Client: The target is a Legionella protein with a bacterial immunoglobulin-like domain.

Target sequence: MKKRIPGIFGFGLILLSALGNAGTQPKFSIINTVRPPALIAPGDIVGAQYLVTNNTLITRELTLVPLTGVQQITAGPNACQNPFVLAHGQSCFLNLVFNSNFANGVHNGPEICKTVAGGGNVPSQFLCSQPSRTDLLNITVQ

Starting minibinder sequence: DALFNLLAYLFIKRLERKTARQSKPEALRTLRFVMAEVRKMIARSGGARRAMLKDFLKHLQDMYRETELAQ

Structure prediction before any mutation:
């Protein structure tokens, strides 16, 4: 019995592959080490911290995807820069501040992507990671 | 082009799954074939599409290097 797949010519059929990507290890681990308050008052400024690890076999240049109200702090011990470079298994601390003067909350991220070739701190769509669901930023302003 | 970017992303995710199931020599051969096709596309492209294809090619080269280092 011959199976022929007509119409496959270089770029394949779009699949509902999102349904099948559960259970893959993240390329970059992003683990919450300082958790911000979930509920803050207007005008409040709060910090969060994550440990970012490169689980891939090659050195990566990485950057934080912008989030309204969230600023990265690059000072401090072993702080992730912007962009930042991690060898295989290497880690740095992603230091974040949420300022409620600029957004009414944040309920996703932080997302870390590799950079676009020659783009500096421009995130590439092809390789990104986020924290586990329970470690996502989740700050409400009331 | 937003549609082109989405198709490239979905293709990469499919390619990652395919090569993860292949032996190292098979995965490297698959990646070399795809990279050759992408280089042809780059040659016929310009502007924002060319920039995206170059980033796509870089990602394929990184996959190749990571595959070489596996095991």
């Amino acid at each position: 019995m011959k199976k022929r797949i007509p119409g496959i010519f270089g770029f394949g059929l779009i699949l509902l592959s999102a349904l099948g990507n559960a259970g893959t290890q993240p390329k970059f681990s992003i683990i919450n080490t300082v958790r911000p308050p979930a509920l803050i008052a207007p005008g409040d400024i709060v910090g969060a911290q994550y440990l970012v690890t490169n689980n891939t076999l090659i050195t990566r240049e990485l950057t934080l995807v912008p989030l309204t109200g969230v600023q990265q702090i690059t000072a401090g011990p072993n702080a992730c820069q912007n962009p930042f470079v991690l060898a295989h298994g290497q880690s740095c601390f992603l230091n974040l501040v949420f300022n409620s003067n600029f957004a009414n909350g944040v309920h996703n991220g932080p997302e870390i992507c590799k950079t676009v070739a020659g783009g500096g701190n421009v995130p590439s769509q092809f390789l990104c990671s986020q924290p586990s669901r329970t470690d996502l930023l989740n700050i409400t302003v009331q | 082009d937003a549609l082109f970017n989405l198709l490239a992303y979905l293709f990469i995710k499919r390619l990652e799954r395919k090569t993860a199931r292949q032996s190292k020599p098979e995965a490297l051969r698959t990646l070399r074939f795809v990279m050759a096709e992408v280089r042809k596309m780059i040659a016929r492209s310009g502007g924002a599409r060319r920039a995206m294809l170059k980033d796509f090619l870089k990602h394929l080269q990184d996959m190749y290097r990571e595959t070489e280092l596996a095991q």

Consultant: Every structure and change in binding discussed here is a computed prediction, not a measurement.

Client: The first variant swaps the binder's Arg14 to Leu and Lys58 to Leu. How does it do?

Consultant: It scores below the parent, our starting design. Binder position 14 has no stable target contact either way, while Leu58 only grazes the target's Ala117, where the lysine rests. The binder shifts, and its His59 and Asp62 lose their polar bonds to target Lys114. New contacts from binder Asp55 to that lysine and from His59 to target Leu127 apparently don't compensate.

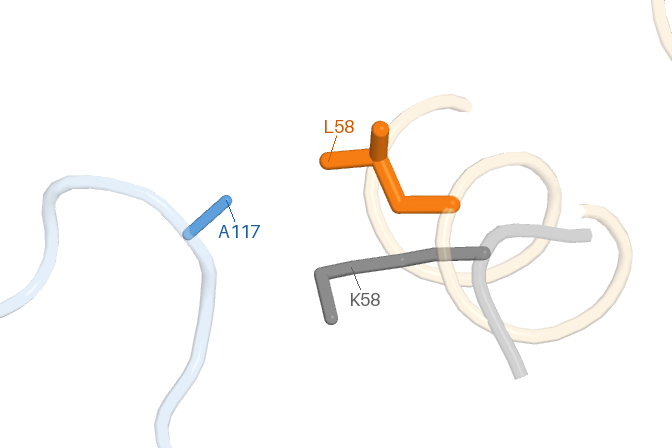
Binder Lys58 to Leu beside target Ala117, with the old side chain gray, the new one orange and the target blue. The close-ups each come from a single predicted structure, whose polar contacts are dashed; the discussion ignores those that don't recur across predictions.

Client: What about Asp55 to His with His59 to Asn?

Consultant: That variant scores far below the parent. In the parent, binder Asp55 lies against the target's Val116 and Phe126 and hydrogen-bonds to its Ser124, while binder His59 touches the same ring and hydrogen-bonds to target Lys114. The variant can't be placed reliably, so losing these contacts is only a likely explanation.

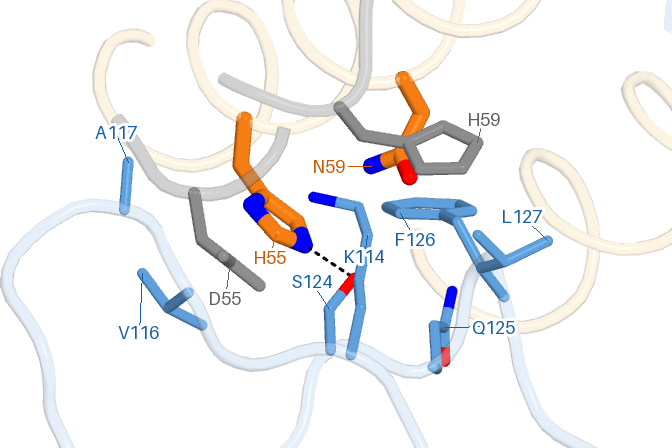
Binder Asp55 to His and His59 to Asn near target Lys114, Val116, Ser124 and Phe126.

Client: And Asp55 to Asn with Glu66 to Lys?

Consultant: The pair scores far below the parent, and its binding position is uncertain. The parent's Glu66 forms a salt bridge with target Arg60 and a hydrogen bond to the backbone of target Leu57. Lysine would plausibly repel that arginine, but Asp55 loses its charge too, so either swap could be responsible.

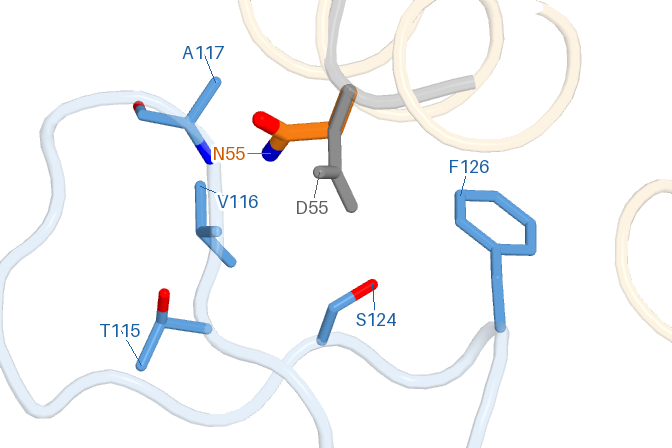
Binder Asp55 to Asn, overlaid on the parent's pose, near target Val116, Ser124 and Phe126.

Client: What does Leu10 to Arg do alone?

Consultant: It scores about level with the parent and isn't kept. Neither side chain holds a contact with the target from this spot on the binder's first helix, which may be why the added charge is tolerated.

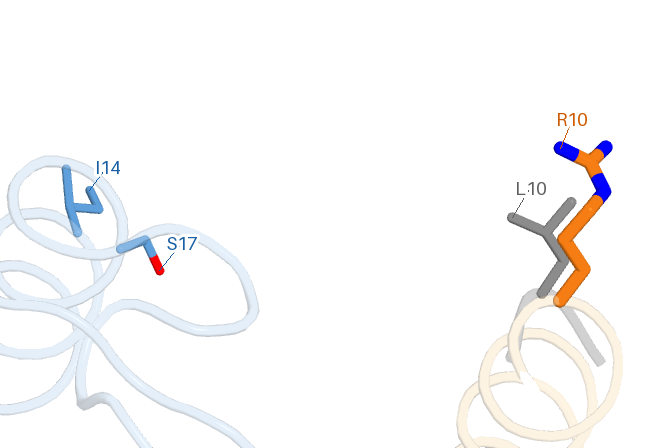
Binder Leu10 to Arg, with target Ile14 and Ser17.

Client: Suppose we combine Arg17 to Pro, Glu66 to Arg and Leu69 to Met?

Consultant: Together they score far below the parent. With no dependable model of the complex, there are only suspects. Binder Arg17 has no lasting target contact, but proline could break its helix. Arg66 would bring positive charge toward target Arg60, and Met69 replaces a leucine that sits against target Leu57.

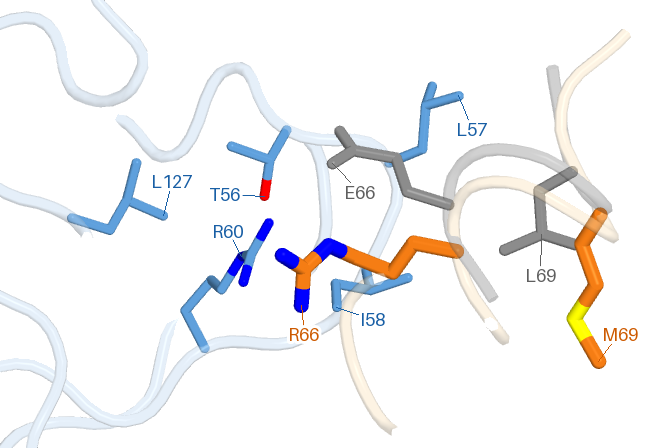
Binder Glu66 to Arg and Leu69 to Met, overlaid on the parent's pose, near target Leu57, Ile58 and Arg60.

Client: How about Arg14 to Glu with Asp55 to Asn?

Consultant: This scores below the parent. Binder position 14 stays unengaged. Asn55 still meets target Val116 and bonds to the backbone of target Ala117, but gives up the target's Ser124 and Phe126. As the pose moves, binder Met52 also leaves Phe126, and binder His59 no longer lies against target Lys114. Even a similarly shaped amide may be a poor substitute for aspartate, though Glu14 could contribute.

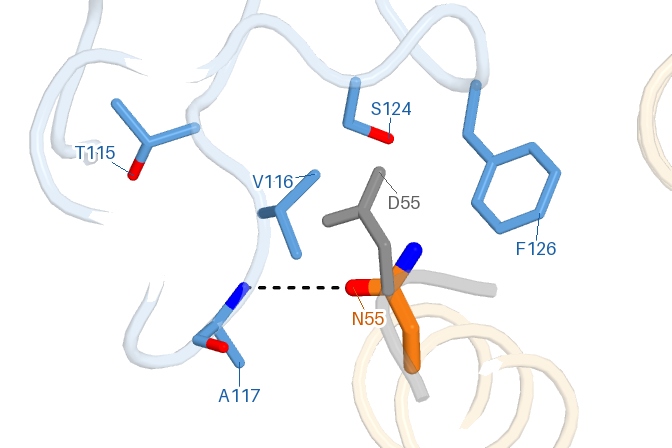
Binder Asp55 to Asn among target Val116, Ala117, Ser124 and Phe126.

Client: What happens with Pro25 to Ala, Ala36 to Arg and Arg65 to Ala?

Consultant: The variant scores above the parent, and all three swaps carry forward. The contacts don't explain why: binder positions 25 and 36 make no consistent ones, and Ala65 retains little of the arginine's contact with target Ile58. An effect on the binder's own helices is possible, but no swap can be singled out.

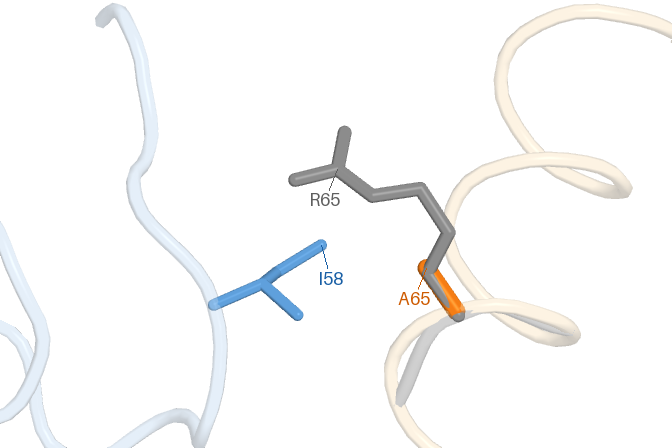
Binder Arg65 to Ala beside target Ile58, with the old binder overlaid on the new pose.

Client: On that new parent, what about Lys58 to Glu and Ala65 to Met?

Consultant: They score far below it. Locally they look attractive: binder Glu58 forms a salt bridge with target Lys114 and a hydrogen bond to target Ala117's backbone, while Met65 reaches target Ile58. But the binder shifts, its His59 loses Lys114, and its Asn5 trades a hydrogen bond to target Gln125 for simple contact. The new acid may compete with His59 for the lysine.

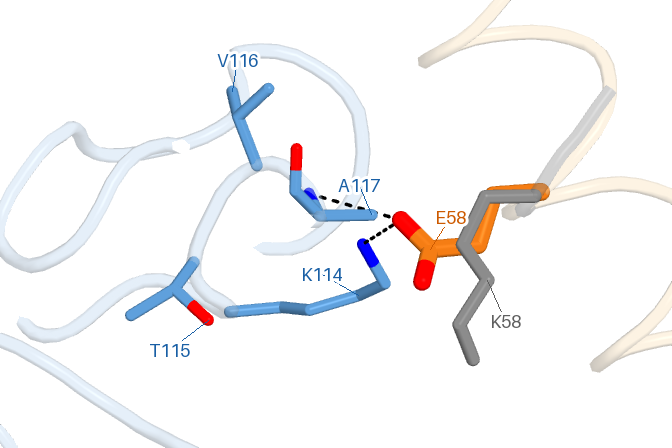
Binder Lys58 to Glu near target Lys114 and Ala117.

Client: And Leu69 to Tyr by itself?

Consultant: Tyrosine scores below the parent's leucine. It keeps the contact with target Leu57 and adds target Ile58, so the contacts alone don't account for the drop. A rigid aromatic ring may fit less comfortably at this end of the helix.

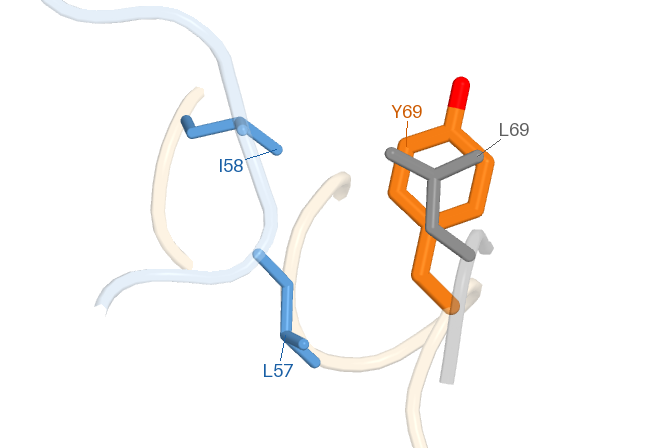
Binder Leu69 to Tyr beside target Leu57 and Ile58.

Client: What comes of Lys18 to Tyr with Thr19 to Val?

Consultant: This pair scores above the parent, so both are kept. Neither position engages the target steadily, before or after, but binder Lys13 gains a hydrogen bond to the backbone of target Phe126. The benefit may be indirect, through how the first helix sits.

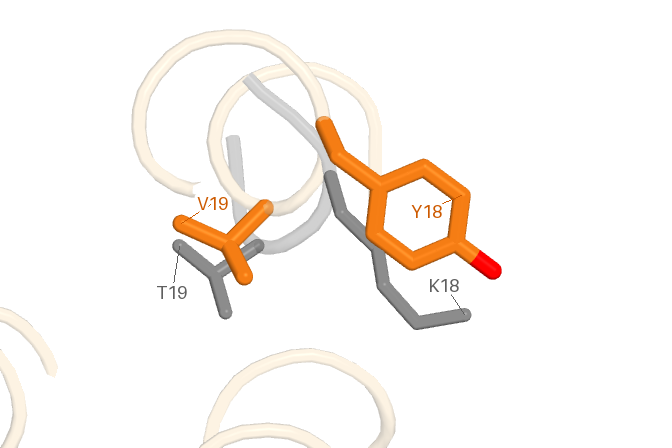
Binder Lys18 to Tyr and Thr19 to Val, with no target residue close enough to draw.

Client: How do Ala2 to Leu, Leu69 to Arg and Ala70 to Gln fare?

Consultant: They score about the same as the parent, which stays. The pose moves, yet binder position 2 remains free and position 70 still just brushes target Leu57. Arg69 lies along the target's Leu57 and Ile58, where its flexible carbon chain may stand in for leucine.

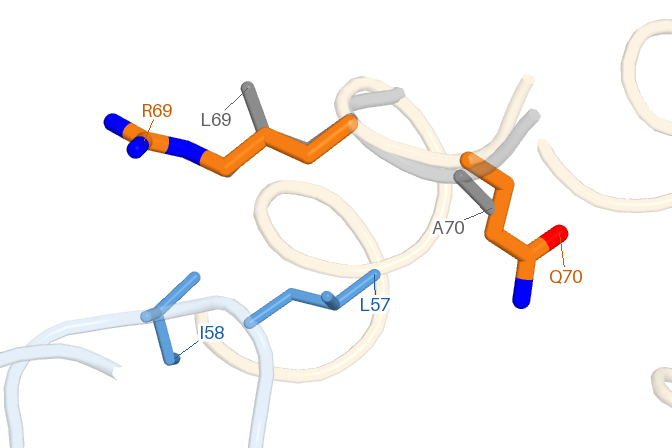
Binder Leu69 to Arg and Ala70 to Gln beside target Leu57 and Ile58.

Client: What about Phe56 to Met?

Consultant: That single swap scores above the parent and carries forward. Both side chains contact target Phe126, but with methionine the binder resettles and its Met52 also reaches target Gln125. A flexible hydrophobic chain may accommodate the target's ring better than a second rigid ring does.

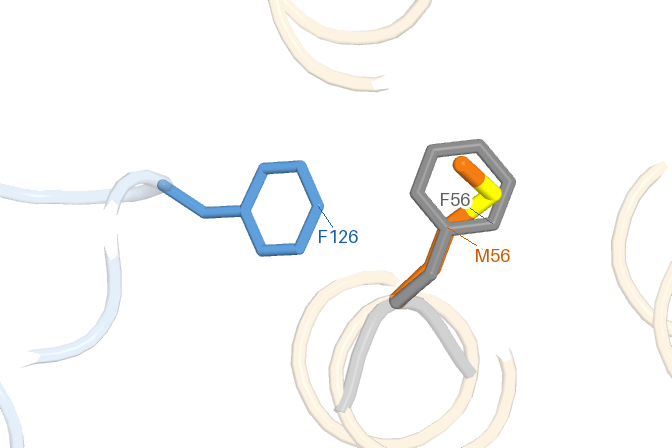
Binder Phe56 to Met beside target Phe126, with the old binder overlaid on the new pose.

Client: And Phe11 to Gln, Asp55 to Ser and Lys58 to Arg together?

Consultant: The result scores far below the parent. Binder Asp55 by now hydrogen-bonds to both Ser124 and the Ala117 backbone on the target. The shorter serine makes neither bond and only skims target Val116, Ser124 and Phe126. Arg58 keeps the Ala117 contact, and Gln11 hardly reaches target Ile8. In the shifted pose, binder Tyr18 finds target Pro6, but binder Ala8 and Met52 lose target Phe126 and Gln125, respectively. Serine is the likeliest cause, though it isn't isolated.

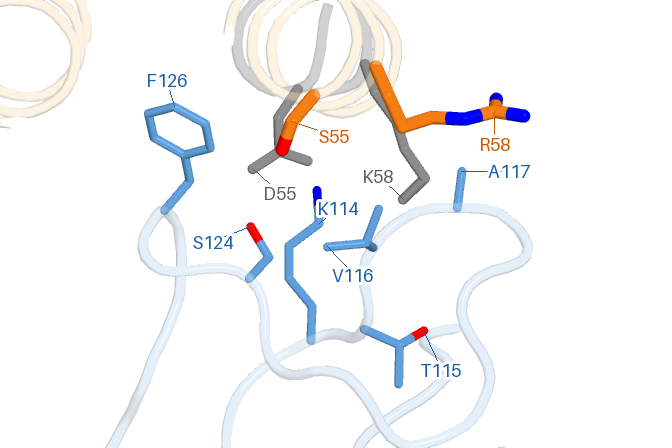
Binder Asp55 to Ser and Lys58 to Arg near target Val116, Ala117, Ser124 and Phe126.

Client: What does Ala8 to Leu give?

Consultant: It scores roughly even with the parent, so alanine stays. Either residue touches target Phe126. The binder moves, apparently making room for the extra bulk without profiting from it.

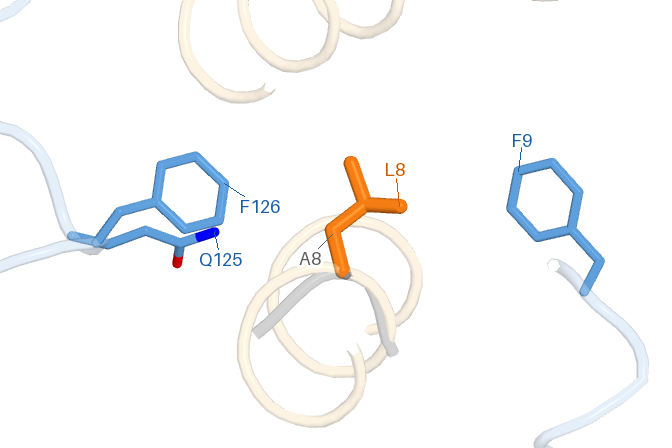
Binder Ala8 to Leu near target Phe9, Gln125 and Phe126.

Client: How about Tyr18 to Asp with Asp55 to Leu?

Consultant: That combination scores far below the parent, with no trustworthy placement on the target. Leucine resembles aspartate in shape, but its side chain can't hydrogen-bond to target Ser124 or Ala117. Removing binder Tyr18 may matter as well, although it has no regular target contact in the parent.

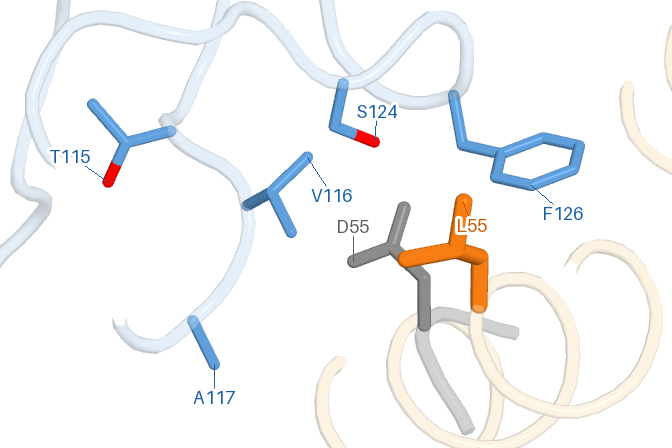
Binder Asp55 to Leu near target Val116, Ala117, Ser124 and Phe126.

Client: And Thr30 to Ile with Phe33 to Tyr?

Consultant: The variant scores on a par with the parent and isn't adopted. Although the pose shifts, both positions on the binder's second helix remain without a firm target contact, which fits the small effect.

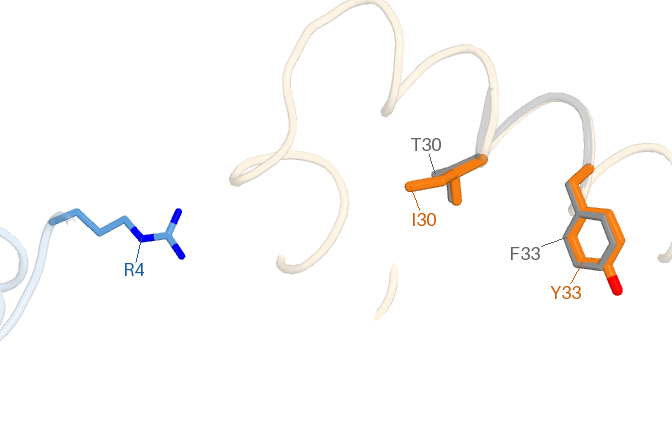
Binder Thr30 to Ile and Phe33 to Tyr, with target Arg4.

Client: Which design comes out best overall?

Consultant: The one carrying Lys18 to Tyr, Thr19 to Val, Pro25 to Ala, Ala36 to Arg, Phe56 to Met and Arg65 to Ala. It scores far above the starting design, and its interface is predicted with confidence.

Final sequence: DALFNLLAYLFIKRLERYVARQSKAEALRTLRFVMREVRKMIARSGGARRAMLKDMLKHLQDMYAETELAQ

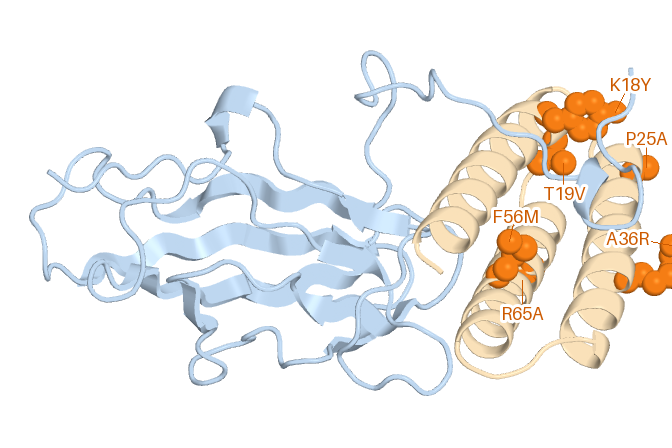
The whole final complex, with the target pale blue, the binder pale orange and side chains that differ from the start as orange spheres.

Client: So what does this target want from a binder?

Consultant: The predictions favor a largely hydrophobic cradle for target Phe126, built from binder Ala8, Ile12, Met52 and Met56, with methionine preferred over phenylalanine at 56. Beside it, binder Asn5 and Tyr9 hold target Gln125, and binder Lys13 bonds to the Phe126 backbone.

Along the binder's third helix, they favor Asp55 for hydrogen bonds to target Ser124 and Ala117, His59 for target Lys114, and the acids Asp62 and Glu66 facing the target's positive Lys114 and Arg60. Binder Lys58 suits target Ala117, and binder Leu69 suits target Leu57.

They argue against tyrosine at 69 and, with less certainty because those swaps come in combinations, against replacing Asp55 or His59, putting positive charge at 66, or putting leucine or glutamate at 58. Extra contacts alone don't ensure better predicted binding, especially when existing ones around target Lys114 and Phe126 are lost.